# Mutations in a nanobody against a bacterial DUF1064 protein

The target was a bacterial DUF1064 domain-containing protein.

Target sequence: MIALKPSMRMRALGRLKQGERNKTEIAYEDDVLKPAMQAGEVLWYAFEPWKIRIGKNCFYTPDYAVLSRNGQLECHEVKGHPRIFMDDAKVKVRAASAVMPFRFLVAFPIPKNEGGGWRTVEY

Starting nanobody, numbered sequentially along the chain: QVQLVESGGGLVQAGGSLRLSCAASGITVSSYSTAWYRQDPGKQRALVARIDYYAELEYDDSVKGRFTISRDNAKNTVHLQMNSLKPEDTAVYYCNALRWSTYSAYWGQGTQVTVSS

Structure prediction before any mutation:
Amino acid sequence: MIALKPSMRMRALGRLKQGERNKTEIAYEDDVLKPAMQAGEVLWYAFEPWKIRIGKNCFYTPDYAVLSRNGQLECHEVKGHPRIFMDDAKVKVRAASAVMPFRFLVAFPIPKNEGGGWRTVEY
Amino acid sequence: QVQLVESGGGLVQAGGSLRLSCAASGITVSSYSTAWYRQDPGKQRALVARIDYYAELEYDDSVKGRFTISRDNAKNTVHLQMNSLKPEDTAVYYCNALRWSTYSAYWGQGTQVTVSS
């Protein structure tokens, strides 16, 4: 008999397509989302489960969709550096935030020589 | 700057004890879910023990009854008392602090625990 862990079960149930994660997305999932699910503070998450229409023929695919313990749907975008986010993706996140009633969070790794970890900015 | 600094690791004989400490600066540990994770070479970090900001406790089954997590709010530290150590407890141990509302997550640099038979 194989007992499924909640995180494995929820990932399998929440995946709408099989996209590959980059190293930064894998790290965010491992450092933040998996611990949050294990603690019961995230009920479900999925990698790229949907596209959000943000205008005529304009779509935004968040890196993660997340359901928090309090029932809030959230979209998390993962970026390797703040400068990278300030270019292209920021416009799409702001546009999506303007049309959807979700929390939109962008997560950045903190450099190891500054203590490591992750911080977020909400839009 | 948030910083988590682990200490208290080292080499110990099987059956012995160690006490790991995690000194936090830049955050108040009682406002976070705080935990100890272990990492074996080539593997993902695995939860060992957690104390959340409601002070509820969670332990991996392999350490129940042997390890105790605690939080000292006055000193802003988190501890892992490790008793009855076994060679399979050998790993790098990491302190973690995670705040759910903001998804802020901090990890220490790790401290090596080695248990000799």

All structures and binding outcomes here were predicted by computer, and none was measured.

1. We begin in the nanobody's CDR3 loop, with Trp100Asn. The tryptophan lay against Pro35, Ala36 and Ala39 of a target helix, and against Glu41 just beyond it. Predicted binding was about the same, so the starting design remained the parent, our best so far. Asparagine touched only Glu41, and the nanobody's Tyr37 lost its packing on the target's Pro35. Evidently a large contact surface need not be an essential one.

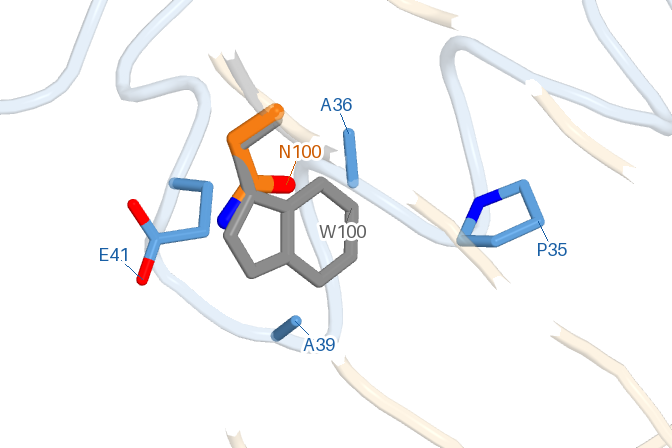
Trp100Asn beside target Pro35, Ala36, Ala39 and Glu41, with the old side chain gray, the new one orange and the target's residues blue. Throughout, dashed lines are the polar contacts of just the one model drawn; only those that persist from model to model count as bonds in the text.

2. Leu98Lys changed a CDR3 residue that rested on Ala36 of the same target helix. This time predicted binding was much weaker, and the mutation was dropped. No reliable pose emerged, so we cannot describe new contacts. A likely problem was placing a charge against a nonpolar surface, where it would give up water without gaining a partner.

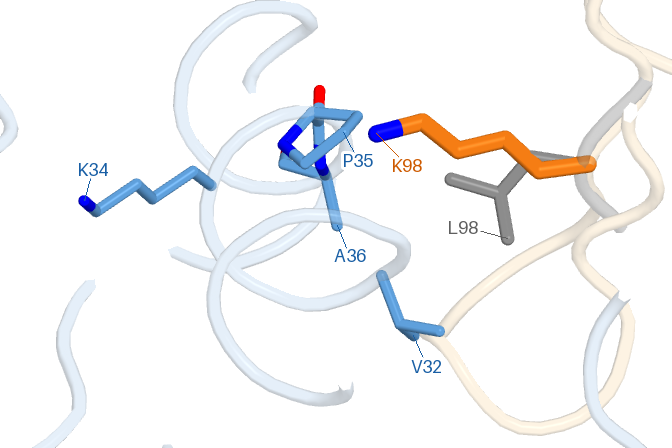
Leu98Lys, laid onto the parent's pose, near target Val32, Lys34, Pro35 and Ala36.

3. Further along CDR3 came Ala105Thr. The alanine made a backbone-to-backbone hydrogen bond with Trp118, on a target strand. The design was predicted to bind more weakly and was set aside. Its placement was uncertain, but a branched side chain may be hard to accommodate where two backbones approach so closely.

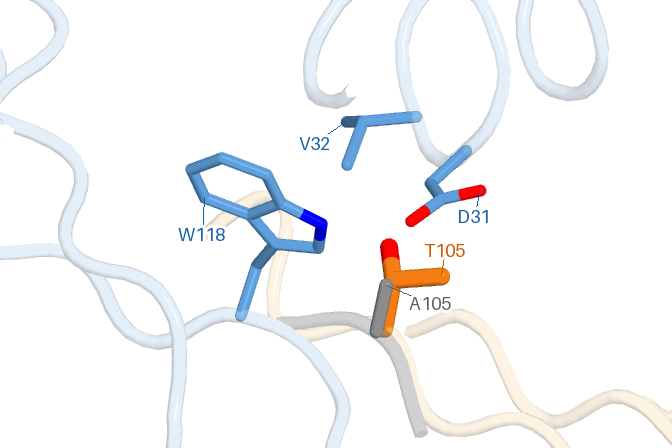
Ala105Thr with target Asp31, Val32 and Trp118.

4. The next design combined Trp100Asn, at the helix contact, with Tyr103Lys. The nanobody's Tyr103 packed against the target's Val32, Val42, Glu74, His76 and Leu105, and hydrogen-bonded to Glu74. Predicted binding became far weaker, and the parent stayed. There was no trustworthy pose, but since Trp100Asn alone had changed little, suspicion falls on the lysine. Although it might pair with a glutamate, it lacks a ring to fill this partly nonpolar site.

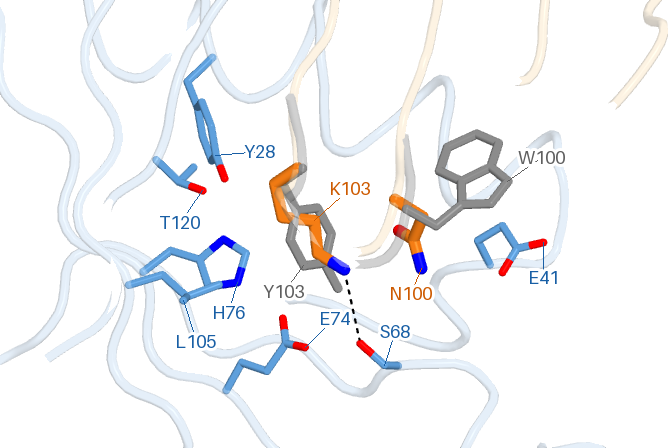
Tyr103Lys and Trp100Asn with target Tyr28, Glu41, Glu74, His76 and Leu105.

5. Glu58Val and Ala105Asp came together. Glu58, in CDR2, only grazed the target's Gln38, while Ala105 paired with the backbone of the target's Trp118. Much weaker binding was predicted, and neither was kept. The model could not place this nanobody with confidence. Aspartate might be repelled by the target's nearby Asp31, though we cannot separate the two mutations.

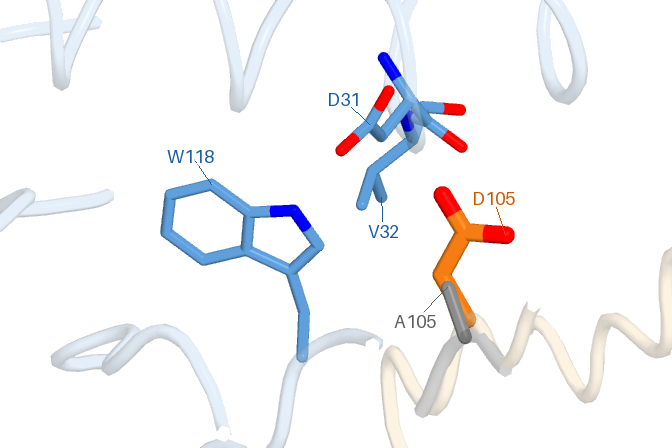
Ala105Asp, laid onto the parent's pose, near target Asp31, Val32 and Trp118.

6. Tyr103Ser tested the tyrosine by itself, with its broad packing and its hydrogen bond to the target's Glu74. Predicted binding was weaker, leaving the parent in place. The pose was again unreliable. Serine retains a hydroxyl, but probably cannot reach as far or replace the ring's surface.

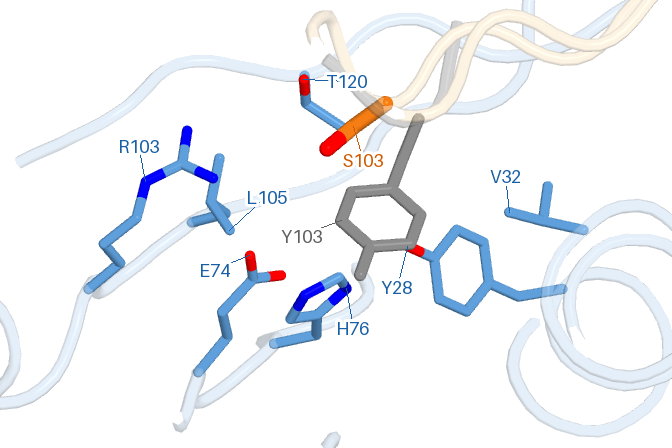
Tyr103Ser with target Val32, Glu74, His76 and Leu105.

7. Tyr103Asp put an acid in place of that same ring beside the target's Glu74. This design was predicted to bind far more weakly and was discarded. Without a dependable pose we can only infer a double cost: lost packing, and a negative charge next to another.

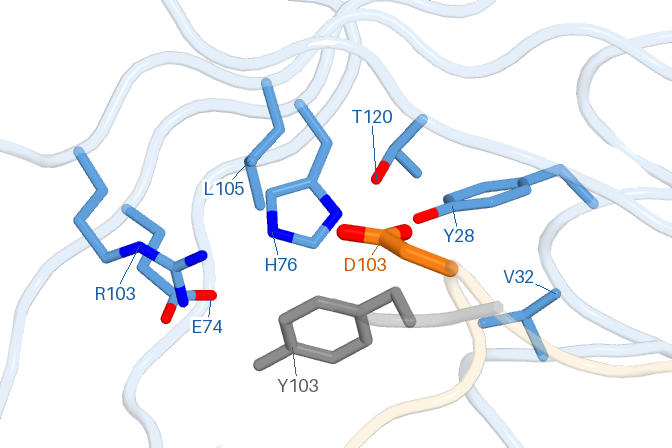
Tyr103Asp, laid onto the parent's pose, near target Val32, Glu74, His76 and Leu105.

8. Back in CDR2, Glu58Tyr replaced the glutamate that brushed the target's Gln38. Predicted binding was stronger, and this design became the parent. The tyrosine itself made no consistent target contact. Instead, the nanobody's framework gained hydrogen bonds, from Tyr37 to the backbone of the target's Pro35, and from the backbones of Arg45 and Leu47 to the target's Gln38. Perhaps removing the charge let the framework settle against the helix.

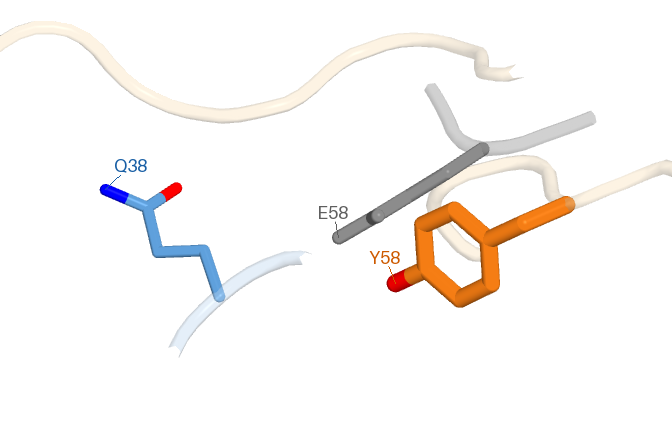
Glu58Tyr beside target Gln38.

9. On that parent we have Leu98Trp with Tyr103His, changing both the contact with the target's Ala36 and the ring beside its Glu74. Predicted binding turned out much weaker, so both were dropped. Trp98 touched the target's Ala36 and Glu41. His103 hydrogen-bonded to Ser68 and Glu74 and packed on Glu74, His76 and Leu105, but no longer reached Val32 or Val42. Elsewhere, the nanobody's Ser33 gained a hydrogen bond to target Glu41 and its Glu56 a salt bridge with target Arg69, while its Trp100 and Trp107 lost packing on Glu41 and Asp31, respectively. The added polar bonds may not have repaid the lost packing, but neither mutation can be blamed alone.

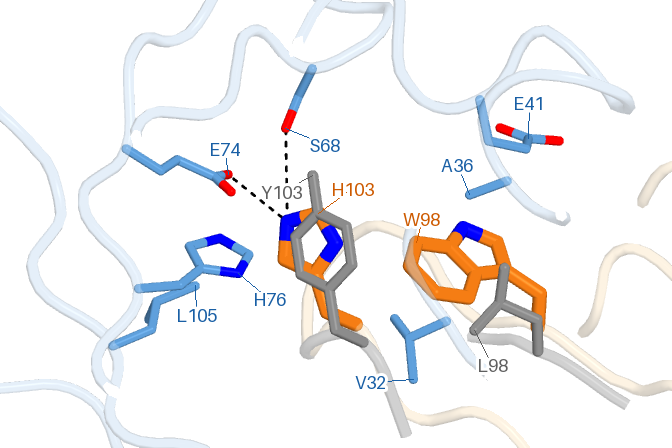
Tyr103His and Leu98Trp with target Val32, Ala36, Glu41, Ser68, Glu74, His76 and Leu105.

10. Ala105Ser added a hydroxyl to the residue paired with the target's Trp118. The prediction was for weaker binding, and alanine stayed. Serine preserved the backbone pairing, touched the target's Val32 and hydrogen-bonded to the backbone of its Asp31. These contacts do not explain the loss, although burying a hydroxyl can cost more than its new bond returns.

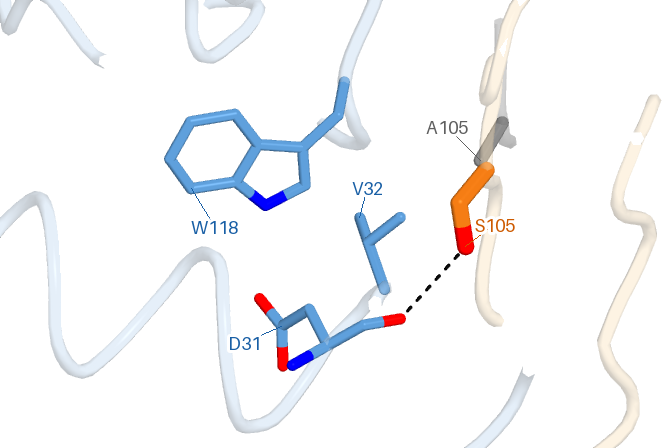
Ala105Ser with target Asp31, Val32 and Trp118.

11. With Leu98Tyr, an aromatic ring replaced the leucine on the target's Ala36. Predicted binding weakened, and the parent was retained. Tyrosine touched the target's Val32 as well as Ala36, so contact was not lacking. Leucine's smaller, wholly nonpolar side chain may simply fit better.

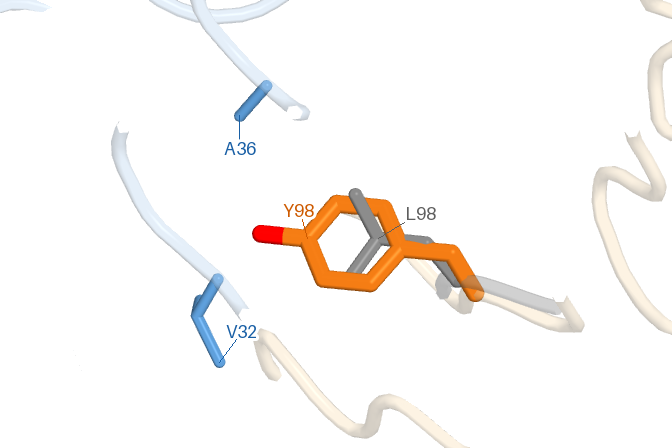
Leu98Tyr against target Val32 and Ala36.

12. Leu98Gly and Tyr103Val shrank two side chains, the one on the target's Ala36 and the one reaching from its Val32 to its Leu105. Far weaker binding was predicted, and the pair was rejected. No convincing pose was found. Both probably removed useful packing, in shares we cannot assign.

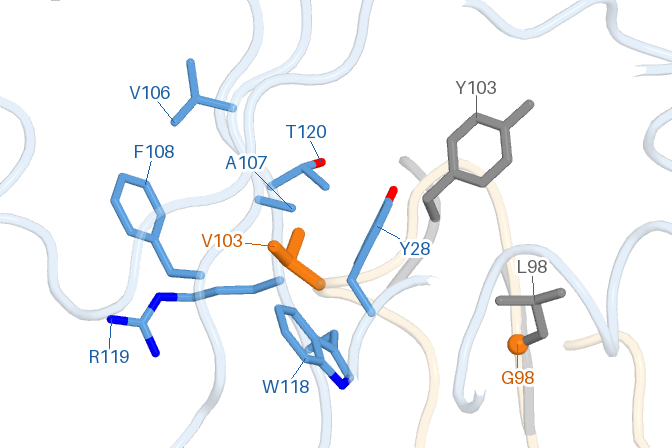
Tyr103Val and Leu98Gly, laid onto the parent's pose, with target residues including Tyr28, Phe108, Trp118 and Thr120.

13. Next came Val29Phe in CDR1 and Ser104Ala in CDR3. Val29 had no consistent target contact, and Ser104 only skimmed the target's Trp118 and Arg119. Together they gave stronger predicted binding, and both passed into the new parent. Phe29 also made no lasting contact, and Ala104 just brushed Trp118, so the interface offers no explanation. Either mutation might have steadied a loop.

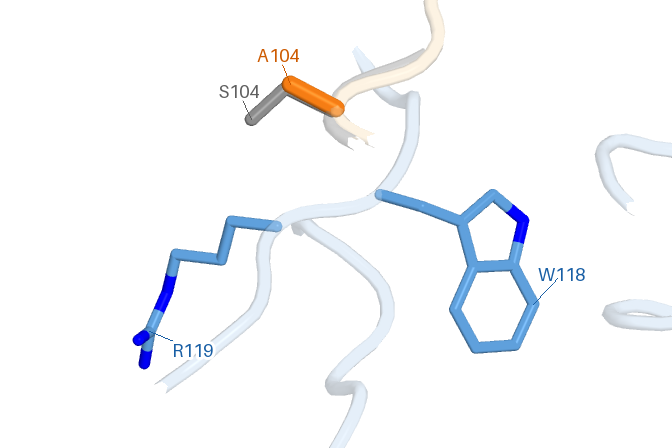
Ser104Ala beside target Trp118 and Arg119.

14. Tyr103Asp returned, accompanied by Ala104Thr. The tyrosine occupied its site beside the target's Glu74, and the alanine lightly touched the target's Trp118. Predicted binding was far weaker, and neither went forward. The pose was uncertain. Aspartate alone had done similar damage, so we learn little about threonine.

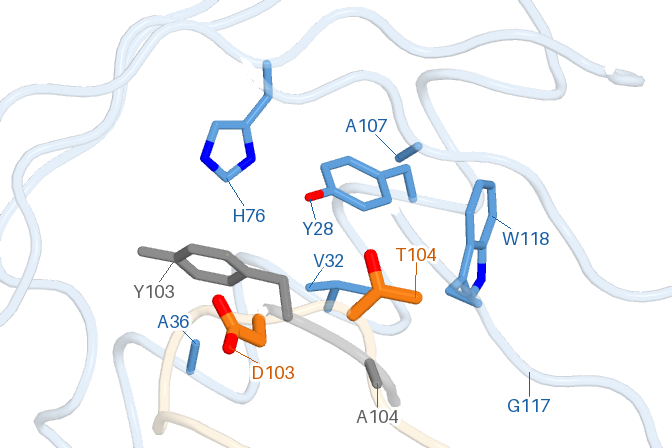
Tyr103Asp and Ala104Thr, laid onto the parent's pose, with target residues including Val32, His76 and Trp118.

15. Ala105Ser was repeated on the current parent, at the backbone pairing with the target's Trp118. Once more the predicted binding was weaker, and alanine was kept. Serine held that pairing and again bonded to the backbone of the target's Asp31, but the nanobody's Tyr37 lost its packing on the target's Gln38, and its Arg45 lost a backbone hydrogen bond there. Even one extra atom may have nudged the framework along the helix.

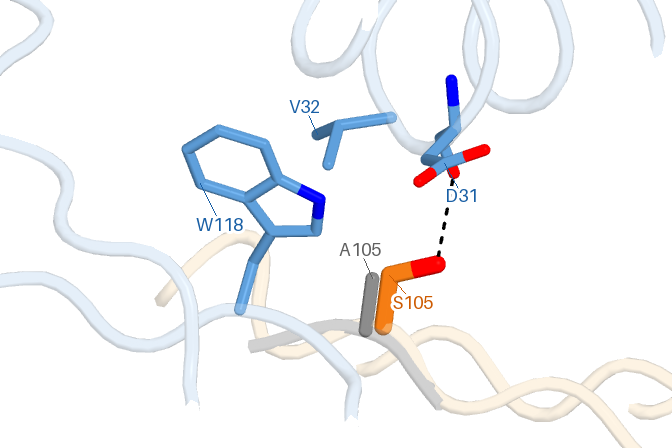
Ala105Ser in the newer parent, with target Asp31, Val32 and Trp118.

16. Tyr58Lys replaced the CDR2 tyrosine, which had no regular contact with the target. Stronger binding was predicted, and the lysine was kept. It hydrogen-bonded to the backbone of the target's Gln38. The nanobody's Ser33 gained packing and a hydrogen bond with the target's Glu41, while its Trp100 lost contact with that residue. A positive side chain plausibly suits the end of this helix, where backbone carbonyls are exposed.

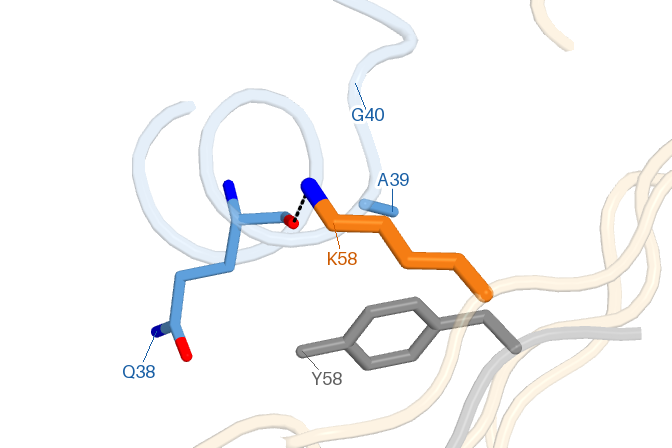
Tyr58Lys near target Gln38, Ala39 and Gly40.

That last design was the best overall. It differed from the start by Val29Phe, Glu58Lys and Ser104Ala, and had much stronger predicted binding with a confidently modelled interface.

Final nanobody: QVQLVESGGGLVQAGGSLRLSCAASGITFSSYSTAWYRQDPGKQRALVARIDYYAELKYDDSVKGRFTISRDNAKNTVHLQMNSLKPEDTAVYYCNALRWSTYAAYWGQGTQVTVSS

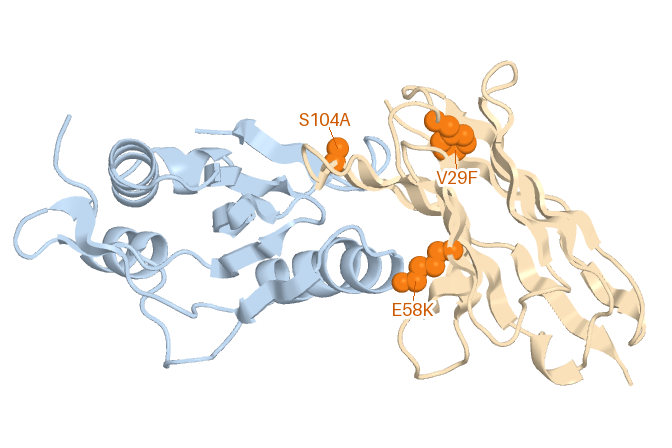
The final complex, with the target pale blue, the nanobody pale orange and the side chains that differ from the start as orange spheres.

So what does this target want? The predictions favor a CDR3 that follows the target's strands, with backbone hydrogen bonds from nanobody residues 101, 102 and 105 to target Arg103, Thr120 and Trp118. They favor tyrosine at nanobody position 103, supplying both a ring for packing and a hydrogen bond to target Glu74. They also favor alanine at 105 and leucine at 98, while tryptophan at 100 appeared dispensable.

Along the target helix, the modelled interface relied on the nanobody's framework residues Tyr37, Arg45, Leu47 and Trp107, including a salt bridge from Arg45 to target Asp31. At nanobody position 58, the predictions favor lysine over tyrosine, and tyrosine over glutamate. Phe29 and Ala104 are supported only as a pair. The changes to avoid are small or charged residues at 103, larger polar residues at 105, and lysine or tyrosine at 98, even when they appear to add contacts.